A single tyrosine, set in a helix among charged and small nonpolar side chains, was the most distinctive residue of the site. The target was armadillo repeat-containing protein 8 from Pyramimonas obovata, possibly just one domain of it, and the binder was a helical minibinder of 83 residues. Every structure and binding effect described here was a computational prediction, not a measurement.

Target sequence: MQQNPIALQAPVEPLVKLLRTGDVEEKSYAARALRSLAGNPSEKVAIVRAGAVDPLLELLRTADAPGKAAAAGALGSLIGNNASRGIIARAGAVDPLTQLTRTGNTMGRACATKALVHLNAPHHVK

Starting binder sequence: SLLSDEELRKLFKKIQKKVAKLLEKGMDPGSLNEIISLFIDFFKILRASSSKEAKKIAKKAKPLFKFLLKKVFGSDAAEEEED

Here is the predicted structure of the unmutated complex.
């Protein structure tokens, strides 16, 4: 039985590991890298399957302003796919993103607003 | 168990060489995956070590990792635009 060659895979799993186990600065680096990878639709699925959503939400809730912006940006990129949107909404993304639109730095507010548009923002949810 | 100061220096040197080779020869997914995994394991070891040498190495390793990710993924300017 042949495993997939490492050379054919983006570094999704090590970045998600860093997102779970790093300090805040390292987690922020991981979130920004995952956002970049999520520009590719096939990578969005891999990132969600690797378990990135919960640690991104934790970073969004608990980090400093740059870390919160990085988390919101990564989540926003993942939401842009219908397959991931429901998972991210059910994980509880709406409330911390809504708060970030009020309290975040310039980039955090922009990223949170875009992410909420993709989630059909709180005024559409019952 | 924890690594000695000399083992930490050797491991950091190995990581530096791999980063330099990657930047010189161009990116490939397998090499990038390996280097990121090495940094993750190294950060864990450095945090566990708490020696003066481990702290000194960490001050060098984090900027190197940030630099690598910026070269590879490019568009993480969000942090630099904060008010």
């Amino acid at each position: 039985m042949q495993q997939n060659p490492i050379a054919l895979q983006a570094p999704v799993e090590p970045l998600v590991k860093l997102l779970r186990t790093g300090d805040v600065e390292e987690k922020s680096y991981a979130a920004r890298a995952l956002r970049s990878l999520a520009g590719n639709p096939s990578e969005k699925v891999a990132i969600v399957r690797a378990g990135a959503v919960d640690p991104l939400l934790e970073l969004l809730r608990t980090a400093d302003a740059p870390g919160k912006a990085a988390a919101a940006g990564a989540l926003g990129s993942l939401i842009g796919n219908n397959a991931s949107r429901g998972i991210i909404a059910r994980a509880g993304a709406v409330d911390p993103l809504t708060q970030l639109t009020r309290t975040g730095n310039t980039m955090g507010r922009a990223c949170a607003t875009k992410a909420l548009v993709h989630l059909n923002a709180p005024h559409h949810v019952k | 168990s924890l690594l000695s100061d000399e083992e930490l220096r050797k491991l950091f040197k190995k990581i530096q060489k791999k980063v330099a080779k990657l930047l010189e020869k161009g990116m490939d997914p397998g090499s990038l995956n390996e280097i990121i995994s090495l940094f993750i394991d190294f950060f864990k070891i450095l945090r566990a070590s708490s020696s003066k040498e481990a702290k000194k190495i960490a001050k060098k390793a984090k900027p190197l990792f940030k630099f690598l990710l910026k070269k590879v993924f490019g568009s993480d300017a969000a942090e630099e635009e904060e008010d």

That tyrosine, the target's Tyr29, lay against the binder's third helix, while the second helix ran along the target's Pro11, Pro14 and Leu18. Each design was made from the best one so far, called the working design, and compared with it.

## Design 1: position 62

Compared with the starting binder, the design carrying leucine in place of Lys62 showed a large loss of predicted affinity. In the third helix, the lysine had formed salt bridges with the target's Asp23, Glu25 and Glu26. Leucine gave no reliable pose, probably because it left this acidic cluster without its positive partner. Lysine was kept.

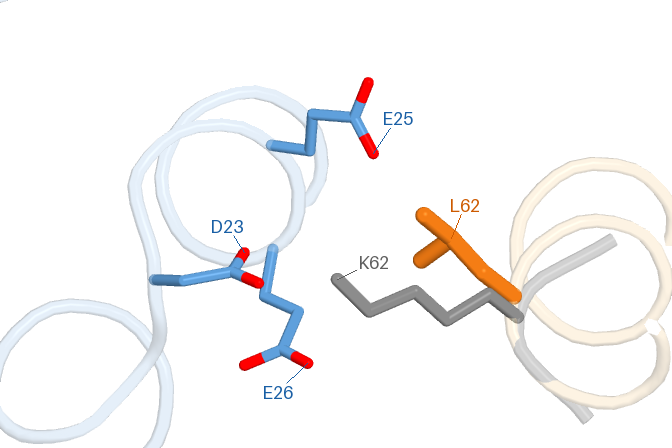
Leucine in place of Lys62 near target Asp23, Glu25 and Glu26, with the old side chain gray, the new one orange and the target's residues blue. These views use one predicted model apiece and draw its polar contacts as dashes; the text counts only contacts that most of the models share.

## Design 2: position 33

Swapping in isoleucine in place of Asn33 left a weaker predicted binder. The asparagine, in the second helix, had rested on target Pro11, and isoleucine reached Gln9 and Ala10 as well. Farther away, binder Glu80 met target Arg32, and binder Glu82 left target Asn105. The contacts did not explain the loss, though a polar residue may suit the backbone of this target loop better. Asparagine stayed.

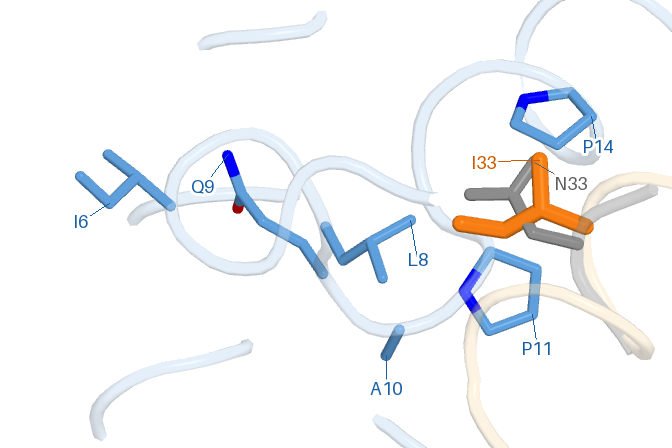
Isoleucine in place of Asn33, beside target Gln9, Ala10 and Pro11.

## Design 3: position 41

The binder bearing valine in place of Asp41 was predicted to engage the target far less tightly than the working design. The aspartate had paired with target Lys17, which also lay close to the binder's like-charged Lys44. With valine, no dependable complex emerged. Losing the acid may have exposed that repulsion, and valine is also a poor helix former. The mutation was dropped.

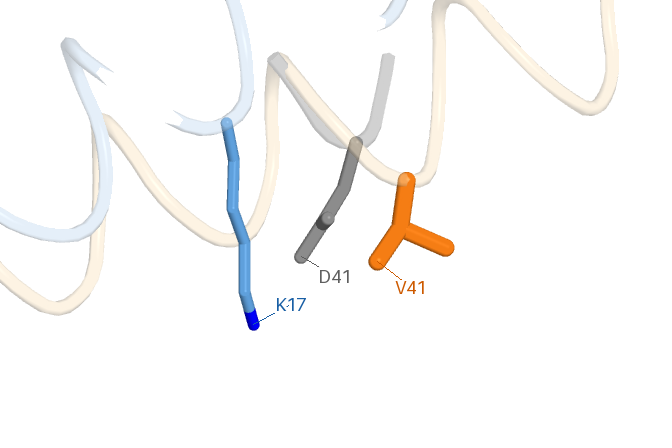
Valine in place of Asp41, with target Lys17.

## Design 4: position 77

Carrying phenylalanine in place of Ala77, the binder formed a stronger predicted interaction than the working design. The alanine, in the fourth helix, had made no lasting contact. Phenylalanine lay against target Tyr29 and Arg32, and its backbone hydrogen-bonded to Arg32. The ring probably covered surface that a methyl group could not reach, outweighing the approach of binder Lys66 to the same arginine and the loss of binder Glu82's contact with target Asn105. This became the working design.

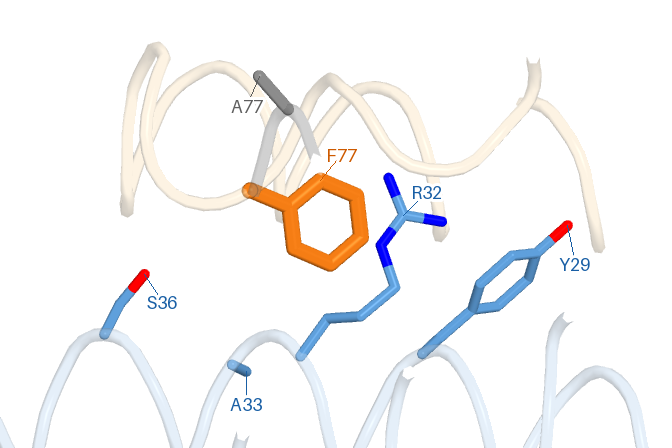
Phenylalanine in place of Ala77 near target Tyr29 and Arg32, with the old binder laid onto the new pose.

## Design 5: position 36

With valine in place of Ile36, predicted binding suffered. Both side chains reached from the second helix to target Pro11, Pro14 and Leu15. As the partners were unchanged, the likely cost was a looser fit on this nonpolar patch, valine being one carbon smaller. Isoleucine was retained.

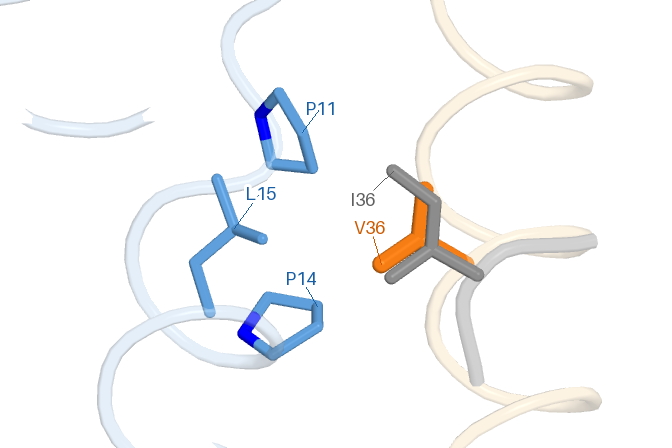
Valine in place of Ile36, against target Pro11, Pro14 and Leu15.

## Design 6: position 43

Relative to the working design, the binder with valine in place of Phe43 showed a steep drop in computed affinity. The ring had leaned on target Glu26, and without it the binder found no trustworthy pose. A short, branched side chain probably could not span the gap, and may also have supported the binder's own helices less well. Phenylalanine stayed.

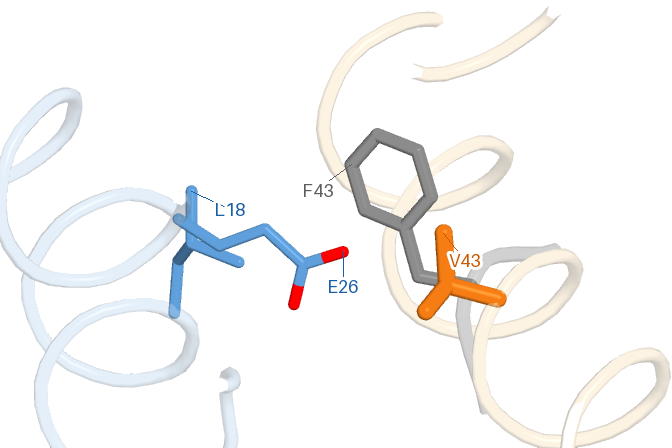
Valine in place of Phe43, with target Leu18 and Glu26.

## Design 7: position 80

Introducing phenylalanine in place of Glu80 made a stronger predicted binder. The glutamate, in the fourth helix, had touched target Arg32 and formed a salt bridge with Arg35. The ring lay against both arginines and extended to target Ala69, Ala70, Met107 and Cys111, while binder Asp76 gained hydrogen bonds to target Arg35 and Ser36. Filling this largely nonpolar pocket seemed worth more than the charge pair at its rim. The mutation was carried forward.

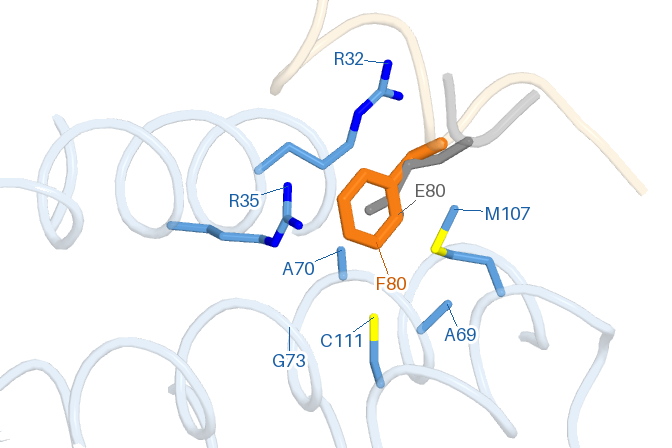
Phenylalanine in place of Glu80, among target Arg32, Arg35, Ala69, Ala70, Met107 and Cys111.

## Design 8: position 49

The binder bearing alanine in place of Ser49 was expected to engage the target about as tightly as the working design. Neither residue made a persistent target contact from this binder loop, so the hydroxyl apparently offered the interface nothing. Serine was left in place.

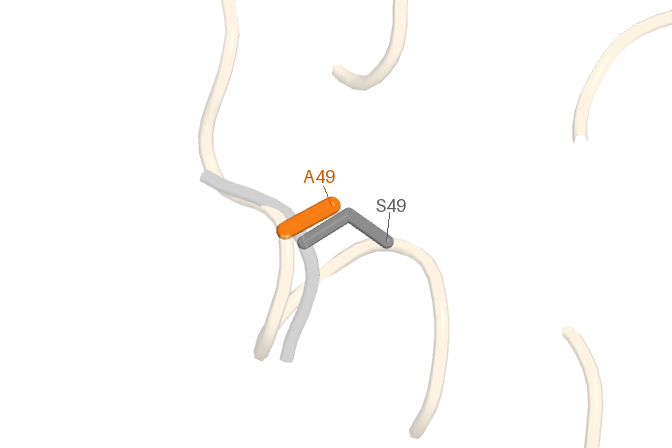
Alanine in place of Ser49, with no target residue close enough to draw.

## Design 9: position 76

Carrying alanine in place of Asp76, the binder formed a predicted interaction that roughly matched the working design's. The hydrogen bond to target Ser36 disappeared, but alanine still touched that serine and kept the backbone hydrogen bond to target Arg35. Binder Asn33 also picked up target Pro14. The carboxylate therefore seemed dispensable, but with no gain, aspartate remained.

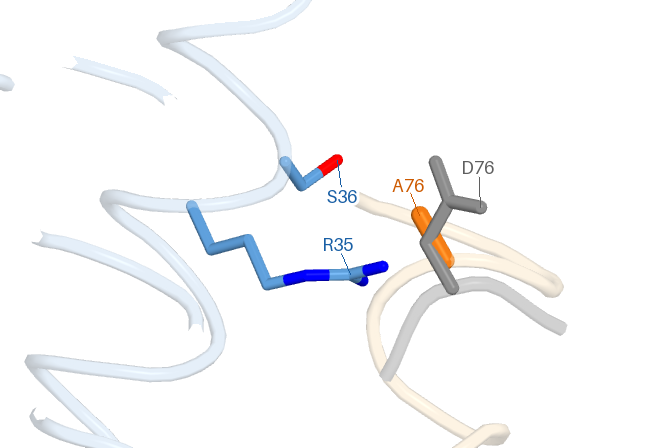
Alanine in place of Asp76, beside target Arg35 and Ser36.

## Design 10: position 79

With leucine in place of Glu79, modelled binding was essentially unaffected. The glutamate had formed a salt bridge with target Arg35 and rested on Met107, whereas leucine only grazed them. Binder Asp76 lost its hydrogen bonds, while binder Asn33 and Ile36 gained contact with target Pro14 and Leu15, respectively. Either these changes balanced or the salt bridge was worth little. Leucine was not adopted.

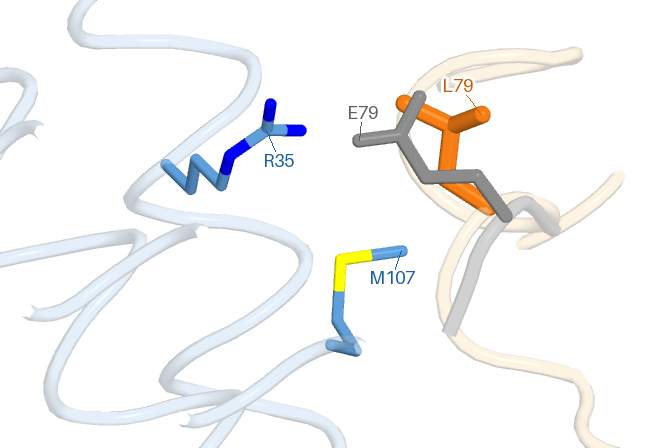
Leucine in place of Glu79, near target Arg35 and Met107.

## Design 11: positions 11, 79 and 81

Against the working design, the binder carrying glutamate in place of Leu11, alanine in place of Glu79 and aspartate in place of Glu81 showed a gain in predicted affinity. Position 11, in the first helix, had no stable target contact either way. Ala79 gave up the salt bridge to target Arg35 and only brushed Met107, while Asp81 preserved the pairing with target Arg32.

Elsewhere, binder Asn33 hydrogen-bonded to the backbone of target Gln9, and binder Ile36 touched target Leu15. The binder may have seated a little better overall, but no single mutation could be credited. All three entered the working design.

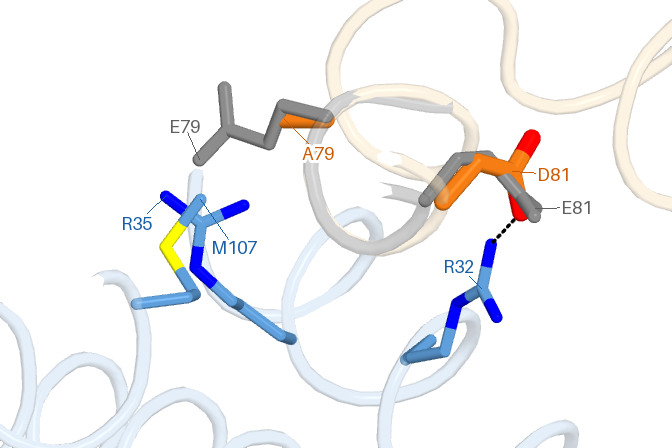
Alanine in place of Glu79 and aspartate in place of Glu81, with target Arg32, Arg35 and Met107.

## Design 12: position 58

Putting histidine in place of Ala58 left an about equally good binder in the prediction. The alanine, in the third helix, had no regular target partner. Histidine hydrogen-bonded to target Glu26, but binder Lys62 lost its salt bridge to that residue, so one partner may simply have displaced another. Contacts also came and went along the second helix, and binder Asp76 paired with target Arg35. Alanine was kept.

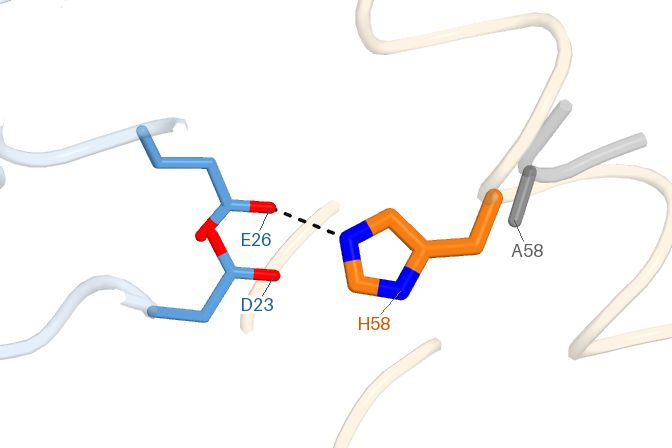
Histidine in place of Ala58, near target Asp23 and Glu26.

## Design 13: position 42

The binder bearing leucine in place of Phe42 engaged the target about as tightly as the working design in the model. Although next to Phe43 in the second helix, neither side chain had sustained contact with the target. Leucine presumably served well enough within the binder, but the working design was left unchanged.

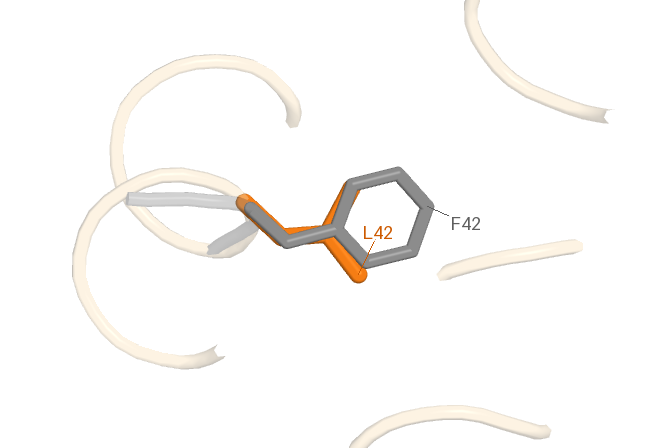
Leucine in place of Phe42, with no target residue near enough to draw.

## Design 14: position 69

Carrying phenylalanine in place of Leu69, the binder formed a far weaker predicted interaction than the working design. Leucine had fitted against target Tyr29 from the third helix, and with phenylalanine the binder could not be placed with confidence. The larger, rigid ring probably crowded a space that was already filled. Leucine stayed.

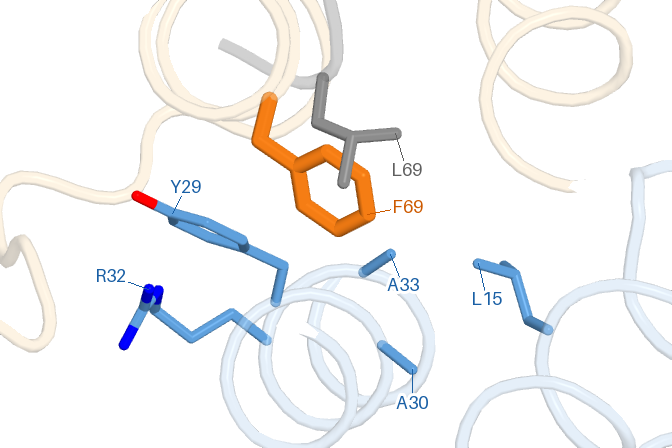
Phenylalanine in place of Leu69, near target Leu15, Tyr29 and Ala33.

## Design 15: positions 29, 33 and 76

With histidine in place of Pro29, arginine in place of Asn33 and histidine in place of Asp76, predicted binding suffered. His29 lost the proline's contact with target Gln9. Arg33 still touched target Pro11 and Pro14 and lay along Gln9, but its hydrogen bond moved from the backbone of Gln9 to that of Ala10. His76 kept the aspartate's contacts, and binder Lys44 drew near target Lys17. A disturbed fit at the target loop was plausible, though the mutations could not be separated. None was kept.

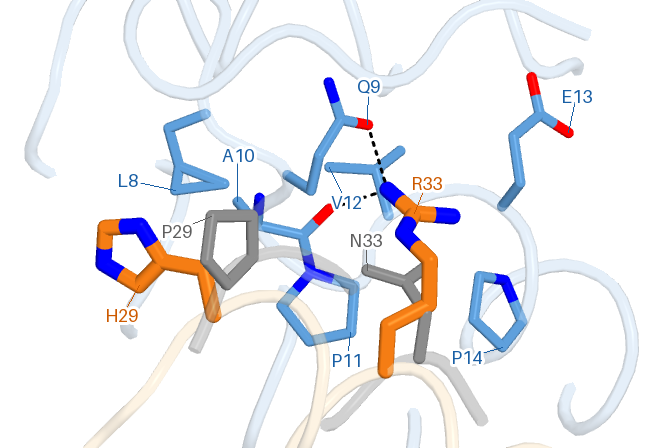
Arginine in place of Asn33 and histidine in place of Pro29, along target Gln9, Ala10, Pro11 and Pro14.

## Design 16: position 78

Compared with the working design, the binder with lysine in place of Ala78 showed a loss of computed affinity. Both residues only skimmed target Arg32, and the one addition was binder Lys62 touching target Tyr29. These contacts gave no clear cause, although a positive charge near the arginine might have been unfavorable. Alanine was retained.

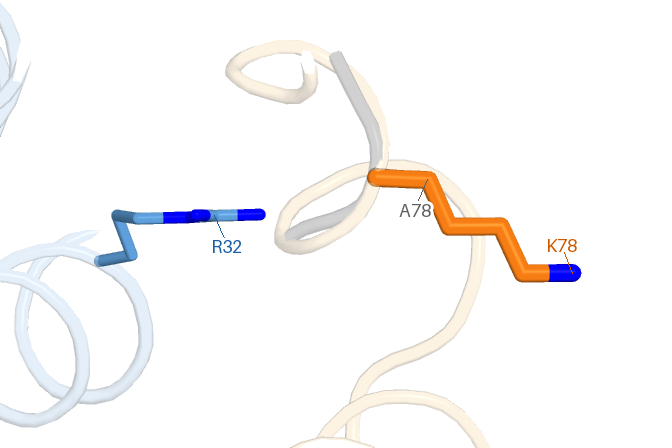
Lysine in place of Ala78, near target Arg32.

## Design 17: position 78

Swapping in proline in place of Ala78 left a much weaker predicted binder. Proline came closer than alanine, touching target Arg32 and Arg35 and making a backbone hydrogen bond to Arg32. Binder Phe77 gained target Ala33, but both it and Asp76 lost their backbone hydrogen bonds to the arginines, and binder Ile36 left target Leu15. Proline restricts the backbone and lacks an amide hydrogen, so it probably distorted the fourth helix. It was not carried forward.

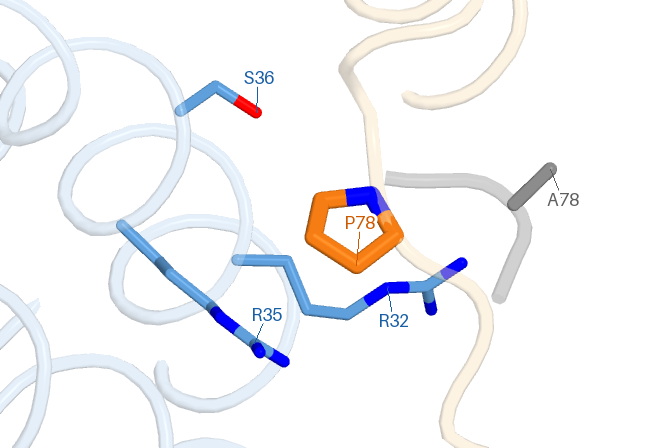
Proline in place of Ala78, with target Arg32, Arg35 and Ser36.

## Design 18: positions 43, 77 and 83

The binder bearing leucine in place of Phe43, arginine in place of Phe77 and serine in place of Asp83 was predicted to engage the target much less tightly than the working design. Leu43 scarcely reached target Glu26, and Arg77 lost the ring's hold on target Tyr29 and Arg32. The terminal Asp83 had touched target Asn105 and Thr106 and hydrogen-bonded to the Met107 backbone, whereas serine merely grazed target Pro66.

The whole binder shifted, and its Leu32 and Ile36 lost nonpolar contacts. Removing both rings was a likely contributor, in keeping with designs 4 and 6, but the blame could not be divided. All three mutations were discarded.

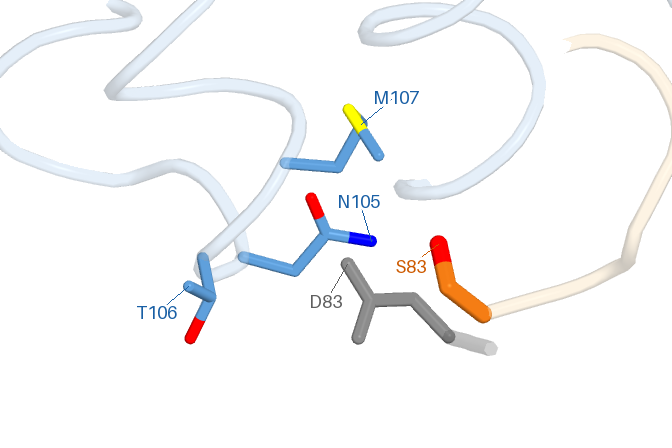
Serine in place of Asp83, with target Asn105, Thr106 and Met107.

## Design 19: position 73

Carrying asparagine in place of Phe73, the binder formed a much weaker computed interaction than the working design. From the third helix, the ring had covered target Ala33, Ser36 and Leu37. Asparagine yielded no convincing pose, probably because a small polar amide could not cover this mostly nonpolar surface. Phenylalanine was kept.

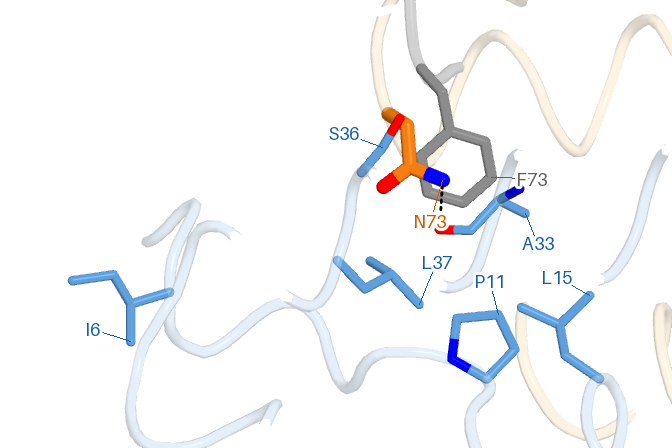
Asparagine in place of Phe73, near target Ala33, Ser36 and Leu37.

## The final design and the target's preferences

Design 11 was the best overall, with a confidently modelled interface and far better predicted binding than the start. It carried phenylalanine in place of both Ala77 and Glu80, glutamate in place of Leu11, alanine in place of Glu79 and aspartate in place of Glu81.

Final binder sequence: SLLSDEELRKEFKKIQKKVAKLLEKGMDPGSLNEIISLFIDFFKILRASSSKEAKKIAKKAKPLFKFLLKKVFGSDFAAFDED

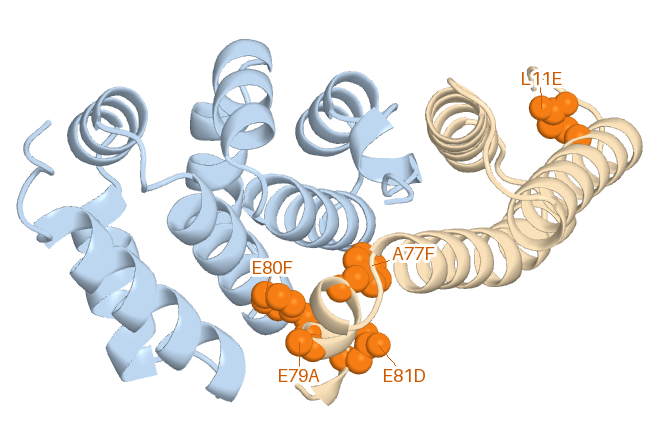
The whole final complex, with the target pale blue, the binder pale orange and the side chains that differ from the start as orange spheres.

The predictions favored well-fitted nonpolar side chains across the site. They favored phenylalanine at binder position 77 against target Tyr29 and Arg32, at 80 in the pocket by target Met107 and Cys111, at 73 over target Ala33 and Leu37, and at 43 beside target Glu26. Size mattered in both directions: isoleucine did better than valine at 36, and leucine far better than phenylalanine at 69.

Among polar residues, they favored Lys62 facing the target's acidic cluster, Asn33 beside the target's Gln9 loop, and Asp41, although its salt bridge to target Lys17 was absent from the final model. Binder positions 42, 49, 58, 76 and 79 tolerated the single mutations tried.

The predictions argued against shrinking the interface rings, replacing Lys62 or Asp41 with nonpolar residues, and putting lysine or proline at 78, where alanine suited the helix that carried Phe77 and Phe80 to the target.